Side-chain edits in a minibinder against a pyridoxamine 5'-phosphate oxidase domain protein

The target is a pyridoxamine 5'-phosphate oxidase N-terminal domain-containing protein from Pseudomonadota: MLIDDVRDYASRSVLCWMATSSDAGPSVSPKEIFACFGDDRIIIANIVSPQSVQNIARDPRVCISFVDVFSQRGWQLYGMAILMRKGDAGFEDRQAILQDMAGDAFRVATLFDVTVTKANEILAPSYRFKKDVTEADMREGAMRTYGVKPRD

The starting binder has 65 residues: GRRELLREMKRLAKENADNPRVQRLLWNVEFDGFDDDDDDDDDDAYEENLKSIYQQALRRAARRR

Predicted structure:
Amino acid sequence: MLIDDVRDYASRSVLCWMATSSDAGPSVSPKEIFACFGDDRIIIANIVSPQSVQNIARDPRVCISFVDVFSQRGWQLYGMAILMRKGDAGFEDRQAILQDMAGDAFRVATLFDVTVTKANEILAPSYRFKKDVTEADMREGAMRTYGVKPRD
Amino acid sequence: GRRELLREMKRLAKENADNPRVQRLLWNVEFDGFDDDDDDDDDDAYEENLKSIYQQALRRAARRR
């Protein structure tokens, strides 16, 4: 299910954005510690996300998105989320990955296990409409727009 | 307590609105959704993580100077 391009962009992203259903309508919340797991999962550390927990208990349908704002490419991953905790089957393997990423900064006591059912690419229109546009072109343009350059 | 820590973090966020190093830390915190049941293991981990975020935010705010 998860192709290499999805895994690559997930690993390079600082944040993903987890969309959930709330009483107030759609909710979108950033998550810092996340990883692809197995063939069709994305796992997300629950650091301080009590609203996200309530939301998926009510409706497990989620969308996880991440974007490289320089190349202007990324992914939307639709799926079904559950909250996992110690004692749940499969928790220990997932928790170990997320805890290693968190180091000593946070305790990963629970995590979101998202079974991905559909993946859509986020792609800036220039890739489709401009002749011979590359990721390098888009990165350079974005850097000019943001007023930054690569460090030496 | 948890309520006091959340209030302090909101104050720190306001005082450092133009400091992206502080703002990015606070993205880990959802300020709503806490229930009144304070005894489960999830609440203990939340409090630990809130304290860690707050201390990191204070350090980053101090270095802004």
């Amino acid at each position: 299910m998860l192709i290499d391009d999805v895994r690559d962009y997930a690993s390079r992203s600082v944040l993903c954005w987890m969309a959930t259903s709330s009483d107030a309508g759609p909710s979108v919340s950033p998550k810092e510690i996340f990883a692809c797991f197995g063939d069709d999962r994305i796992i997300i550390a629950n650091i301080v996300s009590p609203q996200s927990v309530q939301n998926i208990a009510r409706d497990p349908r989620v969308c996880i998105s991440f974007v490289d704002v320089f190349s202007q490419r990324g992914w939307q991953l639709y799926g079904m989320a559950i909250l996992m905790r110690k004692g749940d089957a499969g928790f220990e393997d997932r928790q170990a990955i997320l805890q290693d990423m968190a180091g000593d900064a946070f305790r990963v006591a629970t995590l979101f296990d998202v079974t991905v059912t559909k993946a859509n690419e986020i792609l800036a229109p220039s890739y489709r409409f401009k002749k011979d546009v590359t990721e390098a072109d888009m990165r350079e343009g974005a850097m000019r727009t943001y007023g930054v350059k690569p460090r030496d | 307590g948890r309520r006091e820590l959340l209030r302090e973090m909101k104050r720190l966020a306001k005082e450092n609105a133009d400091n992206p190093r502080v703002q990015r830390l606070l993205w880990n915190v959802e300020f709503d959704g806490f229930d009144d049941d304070d005894d489960d293991d999830d609440d203990d981990a939340y409090e630990e993580n809130l304290k860690s975020i707050y201390q990191q935010a204070l350090r980053r705010a101090a270095r802004r100077r």

The site centres on target residues Asn46 to Gln54, a loop running into a helix. Around it lie Leu15, Ser29 to Glu32, Arg85 and a loop spanning Ala105 to Thr110. All structures and effects on binding described here are computed, not measured in a laboratory. Each variant is made from, and compared with, the best design so far, called the template.

1. With glycine 33 changed to glutamate, the binder is predicted to bind far less tightly, and the template stands. This loop glycine hydrogen-bonds through its backbone to target Gln54, whereas the variant finds no reliable placement. The loop may need a backbone shape or close approach that only glycine allows.

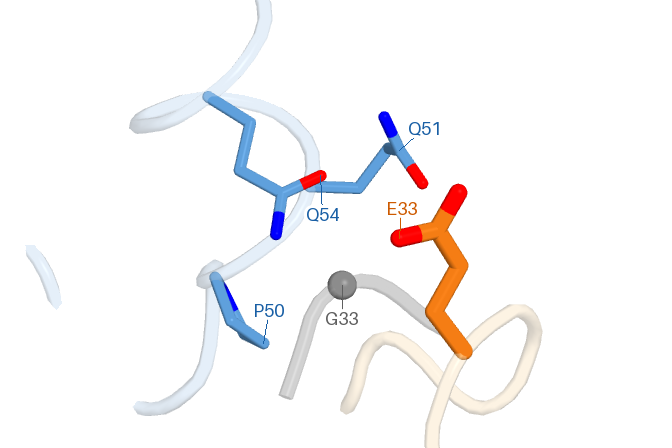
Glycine 33 to glutamate, laid onto the template's pose near target Pro50, Gln51 and Gln54, with the old side chain gray, the new one orange and target residues blue. These views use one predicted model apiece and draw its polar contacts as dashes; the text goes by what most predictions agree on, which may be fewer bonds.

2. The predicted verdict on aspartate 42 to methionine is improved binding, and this variant becomes the template. In the binder's third helix, Asp42 forms a salt bridge with target Arg85, while methionine rests against target Thr110. Binder Asp39 takes over the bridge, and binder Asp41 gains one with target Arg107. The benefit plausibly comes from adding nonpolar contact while neighbouring aspartates supply the charge.

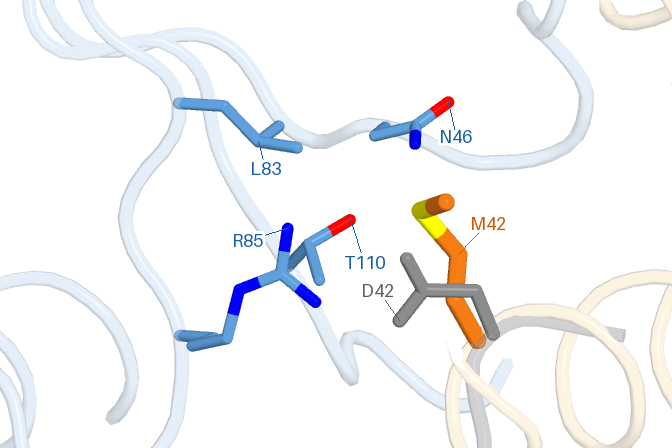
Aspartate 42 to methionine, with target Asn46, Leu83, Arg85 and Thr110.

3. Changing alanine 13 to glycine improves modelled target engagement, and the edit is carried forward. Neither residue, in the binder's first helix, makes lasting contact with the target. Glycine usually destabilizes helices, and the interface offers no explanation for the gain.

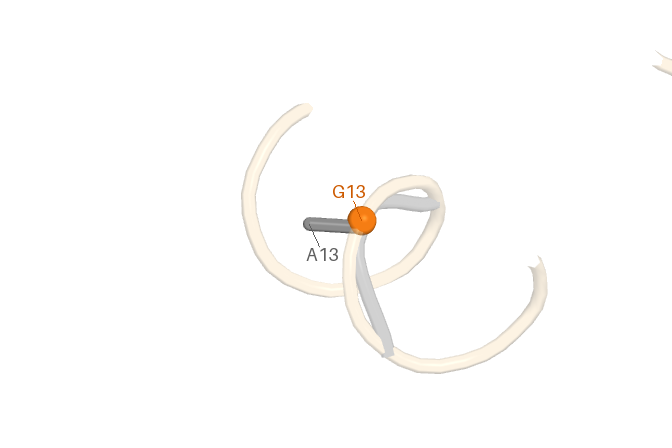
Alanine 13 to glycine, with no target residue close enough to draw.

4. Put simply, alanine 45 to valine is expected to make the binder stick less tightly, so it is dropped. Binder Ala45 only grazes target Arg107 and Ala109. Valine packs against Ala109 and binder Glu48 gains contact with Arg107, but binder Asp41 loses its salt bridge and backbone hydrogen bond to that arginine. The branched side chain may disturb polar contacts worth more than the added packing.

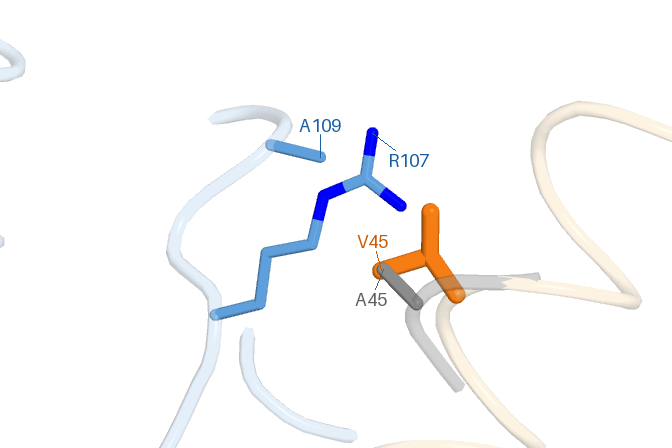
Alanine 45 to valine, with target Arg107 and Ala109.

5. With tryptophan 27 changed to leucine, the binder is predicted to bind about as tightly, and the template is retained. From the second helix, tryptophan touches target Leu15 and Pro30, while leucine reaches only Pro30. The large ring's contact with Leu15 therefore seems dispensable.

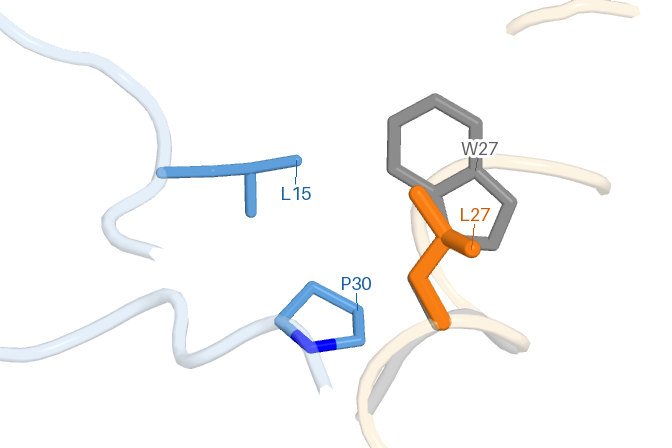
Tryptophan 27 to leucine, with target Leu15 and Pro30.

6. The computed verdict on glutamate 30 to histidine is sharply reduced binding, and the edit is discarded. This loop glutamate forms a salt bridge with target Lys31 and hydrogen-bonds to Ser29, Ser52 and the backbone of Gln51 and Ser52, while its own backbone pairs with target Val48. The variant has no dependable binding position. A carboxylate suits the start of a helix, where backbone amides lack partners, and a largely neutral histidine ring probably cannot replace it.

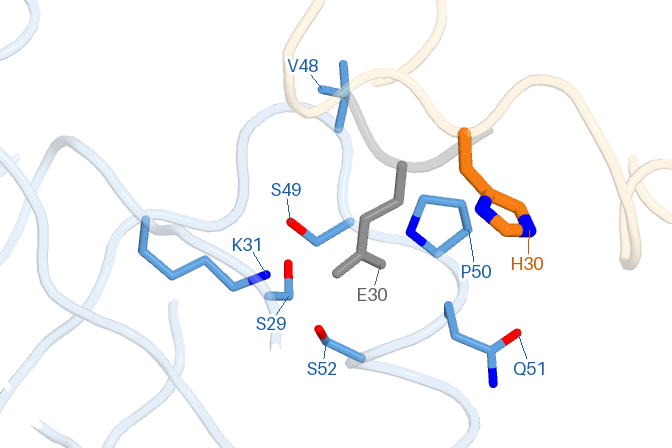
Glutamate 30 to histidine, with target Ser29, Lys31 and Val48 to Ser52.

7. Together, alanine 45 to valine and tyrosine 46 to glutamate greatly reduce predicted engagement, and neither is kept. Binder Ala45 brushes target Arg107 and Ala109, while binder Tyr46 hydrogen-bonds to target Asn46 and covers Ile47, Val48 and Pro50. The variant cannot be placed with confidence. Valine alone costs less in variant 4, suggesting that a charge in place of the ring on this nonpolar patch adds to the damage, though glutamate is not tested alone.

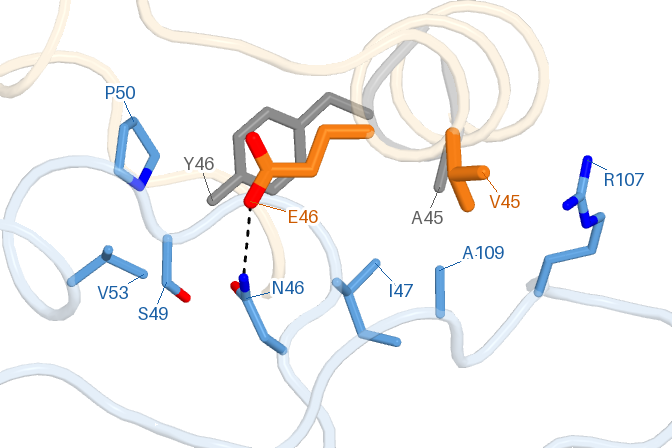
Alanine 45 to valine and tyrosine 46 to glutamate, with target Asn46, Ile47, Pro50, Arg107 and Ala109 among the residues drawn.

8. In short, aspartate 39 to serine leaves the binder sticking much as before in the model, and the template stays. This loop aspartate lies against target Arg85 and forms a salt bridge with it, whereas serine makes no persistent contact. The bridge apparently contributes little, perhaps because water competes for both charges.

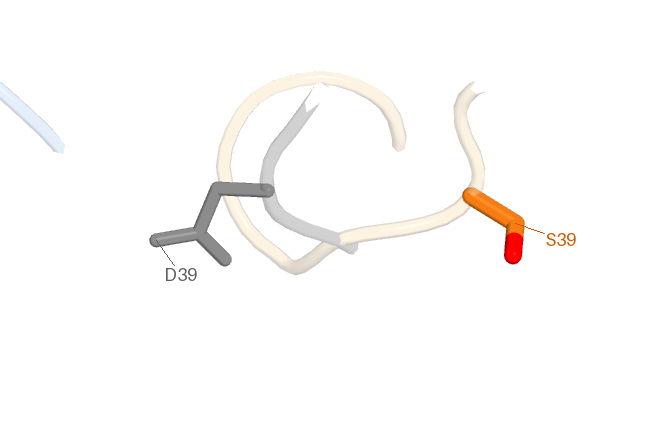
Aspartate 39 to serine, with the template laid onto the variant's pose and no target residue within drawing range.

9. With asparagine 49 changed to leucine, the binder is expected to bind far less tightly, and the edit is set aside. From the third helix, asparagine hydrogen-bonds to the backbone of target Ile47 and Arg107 and packs against Ile47 and Phe106. The leucine variant settles into no convincing position. Although similar in size, leucine lacks the amide that links these target loops, and would probably leave their backbone groups unsatisfied.

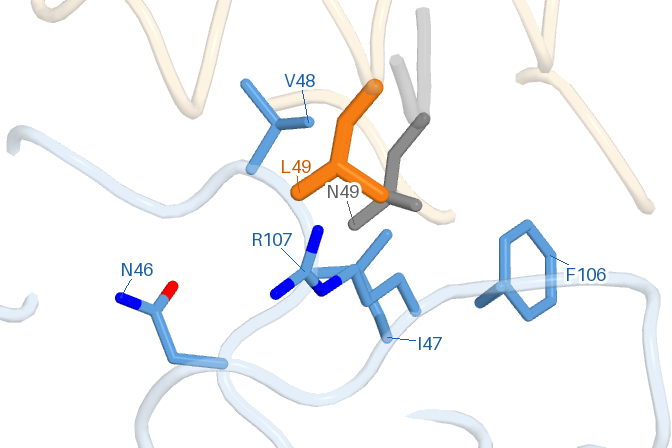
Asparagine 49 to leucine, with target Asn46, Ile47, Val48, Phe106 and Arg107.

10. The modelled verdict on arginine 11 to glutamine with glutamine 56 to methionine is improved binding, and both enter the template. Binder position 11, in the first helix, has no regular target contact before or after. In the third helix, Gln56 only skims target Ala105 and Phe106, whereas methionine packs against both. A flexible nonpolar side chain suits that surface, but the paired edits cannot be credited separately.

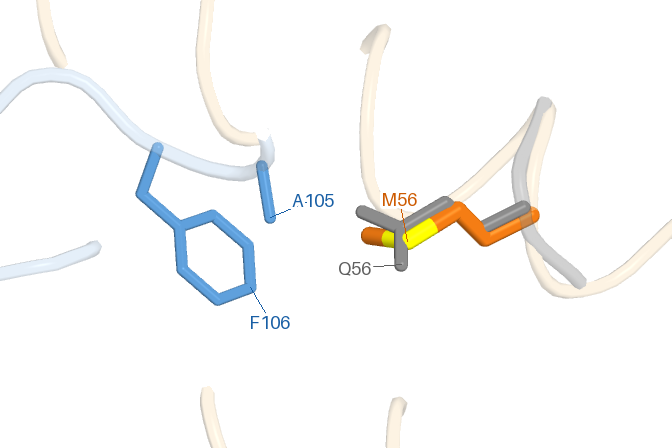
Glutamine 56 to methionine, with target Ala105 and Phe106.

11. Combining aspartate 32 to threonine with aspartate 43 to leucine improves predicted engagement, and both are carried forward. In the binder's loop, threonine preserves the backbone pairing of Asp32 with target Gln51 and adds a hydrogen bond to that residue. Binder Gly33 also gains a backbone bond to Gln51. Position 43, in the third helix, has no sustained target contact as either residue. The richer bonding may explain the gain, although leucine could help by favouring the helix.

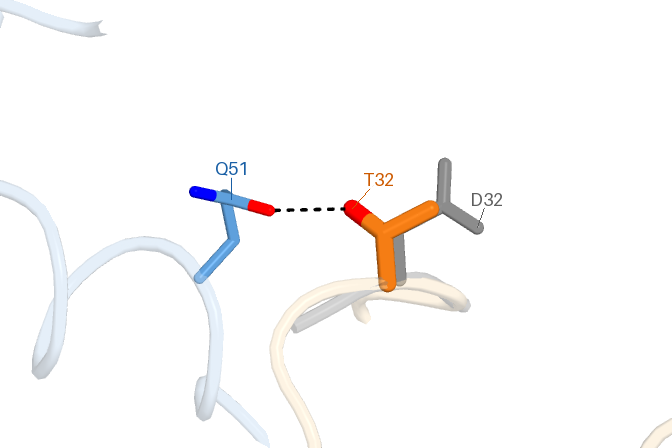
Aspartate 32 to threonine, with target Gln51.

12. Put simply, aspartate 18 to glycine is predicted to leave the binder sticking about as well, and it is not adopted. Neither residue engages the target from this binder loop, consistent with a position that can lose its charge at little cost.

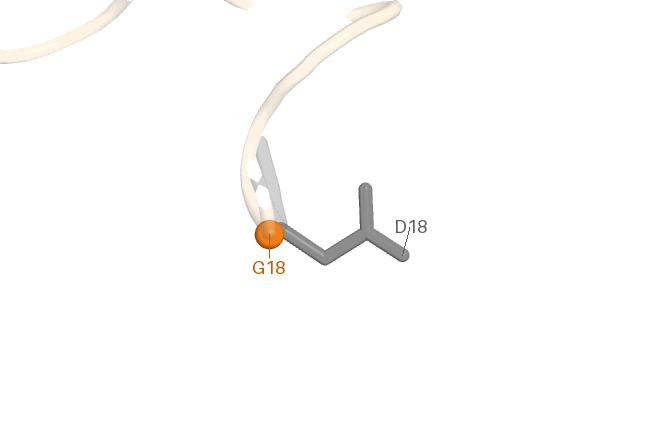
Aspartate 18 to glycine, with no target residue near enough to show.

13. With glycine 33 changed to tyrosine, the binder binds far less tightly in the prediction, so glycine stays. Its backbone bonds to target Gln51 and Gln54 vanish, and tyrosine makes no stable contact in return. Binder Thr32 also loses its bonds to Gln51, and binder Phe34 leaves target Val48. Since glutamate is also very costly here, the likely problem is having a side chain at all.

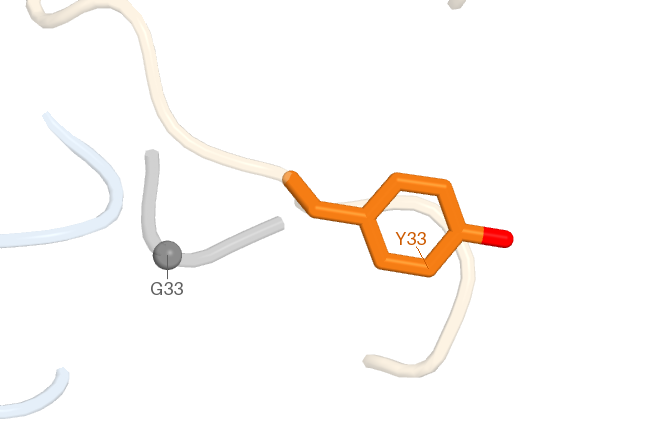
Glycine 33 to tyrosine, with the template laid onto the variant's pose and no target residue close enough to draw.

14. The computed verdict on arginine 64 to alanine is essentially unchanged binding, and the template is retained. Near the end of the binder's third helix, neither side chain holds a contact with the target, which fits the neutral result.

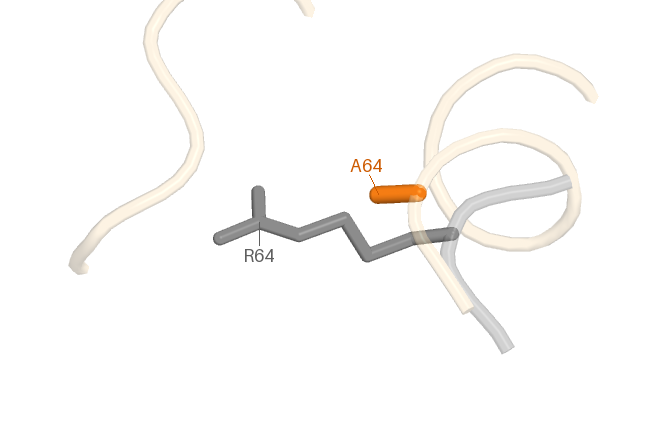
Arginine 64 to alanine, with no target residue within drawing range.

15. Changing phenylalanine 34 to isoleucine reduces modelled engagement, and the edit is dropped. The loop phenylalanine covers target Val48 and Pro50, while isoleucine touches only Pro50. Binder Asp36 gains contact with target Gln54, but binder Thr32 and Gly33 lose their backbone bonds to Gln51, and binder Asp39 no longer packs against target Arg85. The ring seems both to cover the patch and to position the loop.

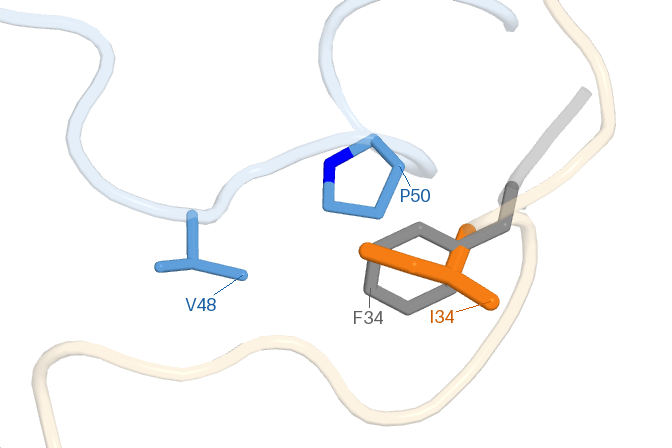
Phenylalanine 34 to isoleucine, with target Val48 and Pro50.

16. In plain terms, leucine 58 to glutamate is expected to make the binder stick far less tightly, and leucine stays. Neither residue has a lasting target contact, so the interface does not explain the loss. A charge here might disrupt the packing of the third helix within the binder.

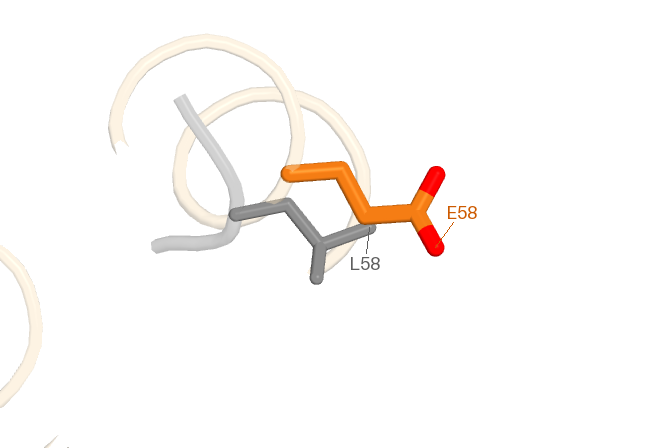
Leucine 58 to glutamate, with no target residue near enough to show.

17. With tyrosine 46 changed to tryptophan, the binder is predicted to bind about as tightly, and the template stands. Tryptophan keeps the hydrogen bond to target Asn46 and the packing on Asn46, Val48 and Pro50, trading Ile47 for Ser49 and Val53. Either aromatic ring with a hydrogen-bond donor seems to serve.

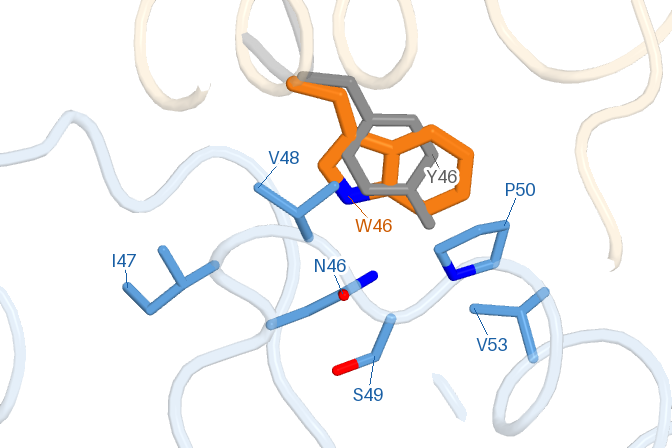
Tyrosine 46 to tryptophan, with target Asn46 to Pro50 and Val53.

The best design overall is variant 11, which carries Gln11, Gly13, Thr32, Met42, Leu43 and Met56. It has a confidently modelled interface and is predicted to bind far better than the starting design: GRRELLREMKQLGKENADNPRVQRLLWNVEFTGFDDDDDDDMLDAYEENLKSIYQMALRRAARRR

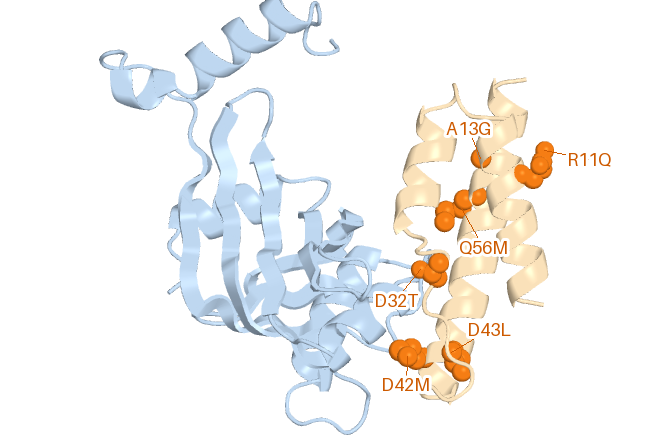
The final complex, with the target pale blue, the binder pale orange and side chains that differ from the start as orange spheres.

Against this target, the predictions favor precise polar anchors surrounded by nonpolar packing. The binder's anchors are Glu30, whose carboxylate meets target Lys31 and the start of the helix at Gln51 and Ser52, and Asn49, whose amide links the backbones of target Ile47 and Arg107. Glycine at binder position 33 keeps the loop bonded to target Gln51 and Gln54. The target's Val48 and Pro50 patch favors aromatic cover, with phenylalanine at binder position 34 and tyrosine or tryptophan at 46. Methionine suits binder position 42, beside target Val53 and Thr110. Methionine at 56 and threonine at 32 also look useful, although each is tested only in a pair.

Binder positions 18, 27, 39 and 64 tolerate the edits tried. The predictions argue against replacing either polar anchor, adding a side chain at 33, removing the ring at 34 or probably at 46, placing valine at 45, or putting glutamate at 58, even though that position makes no steady contact with the target.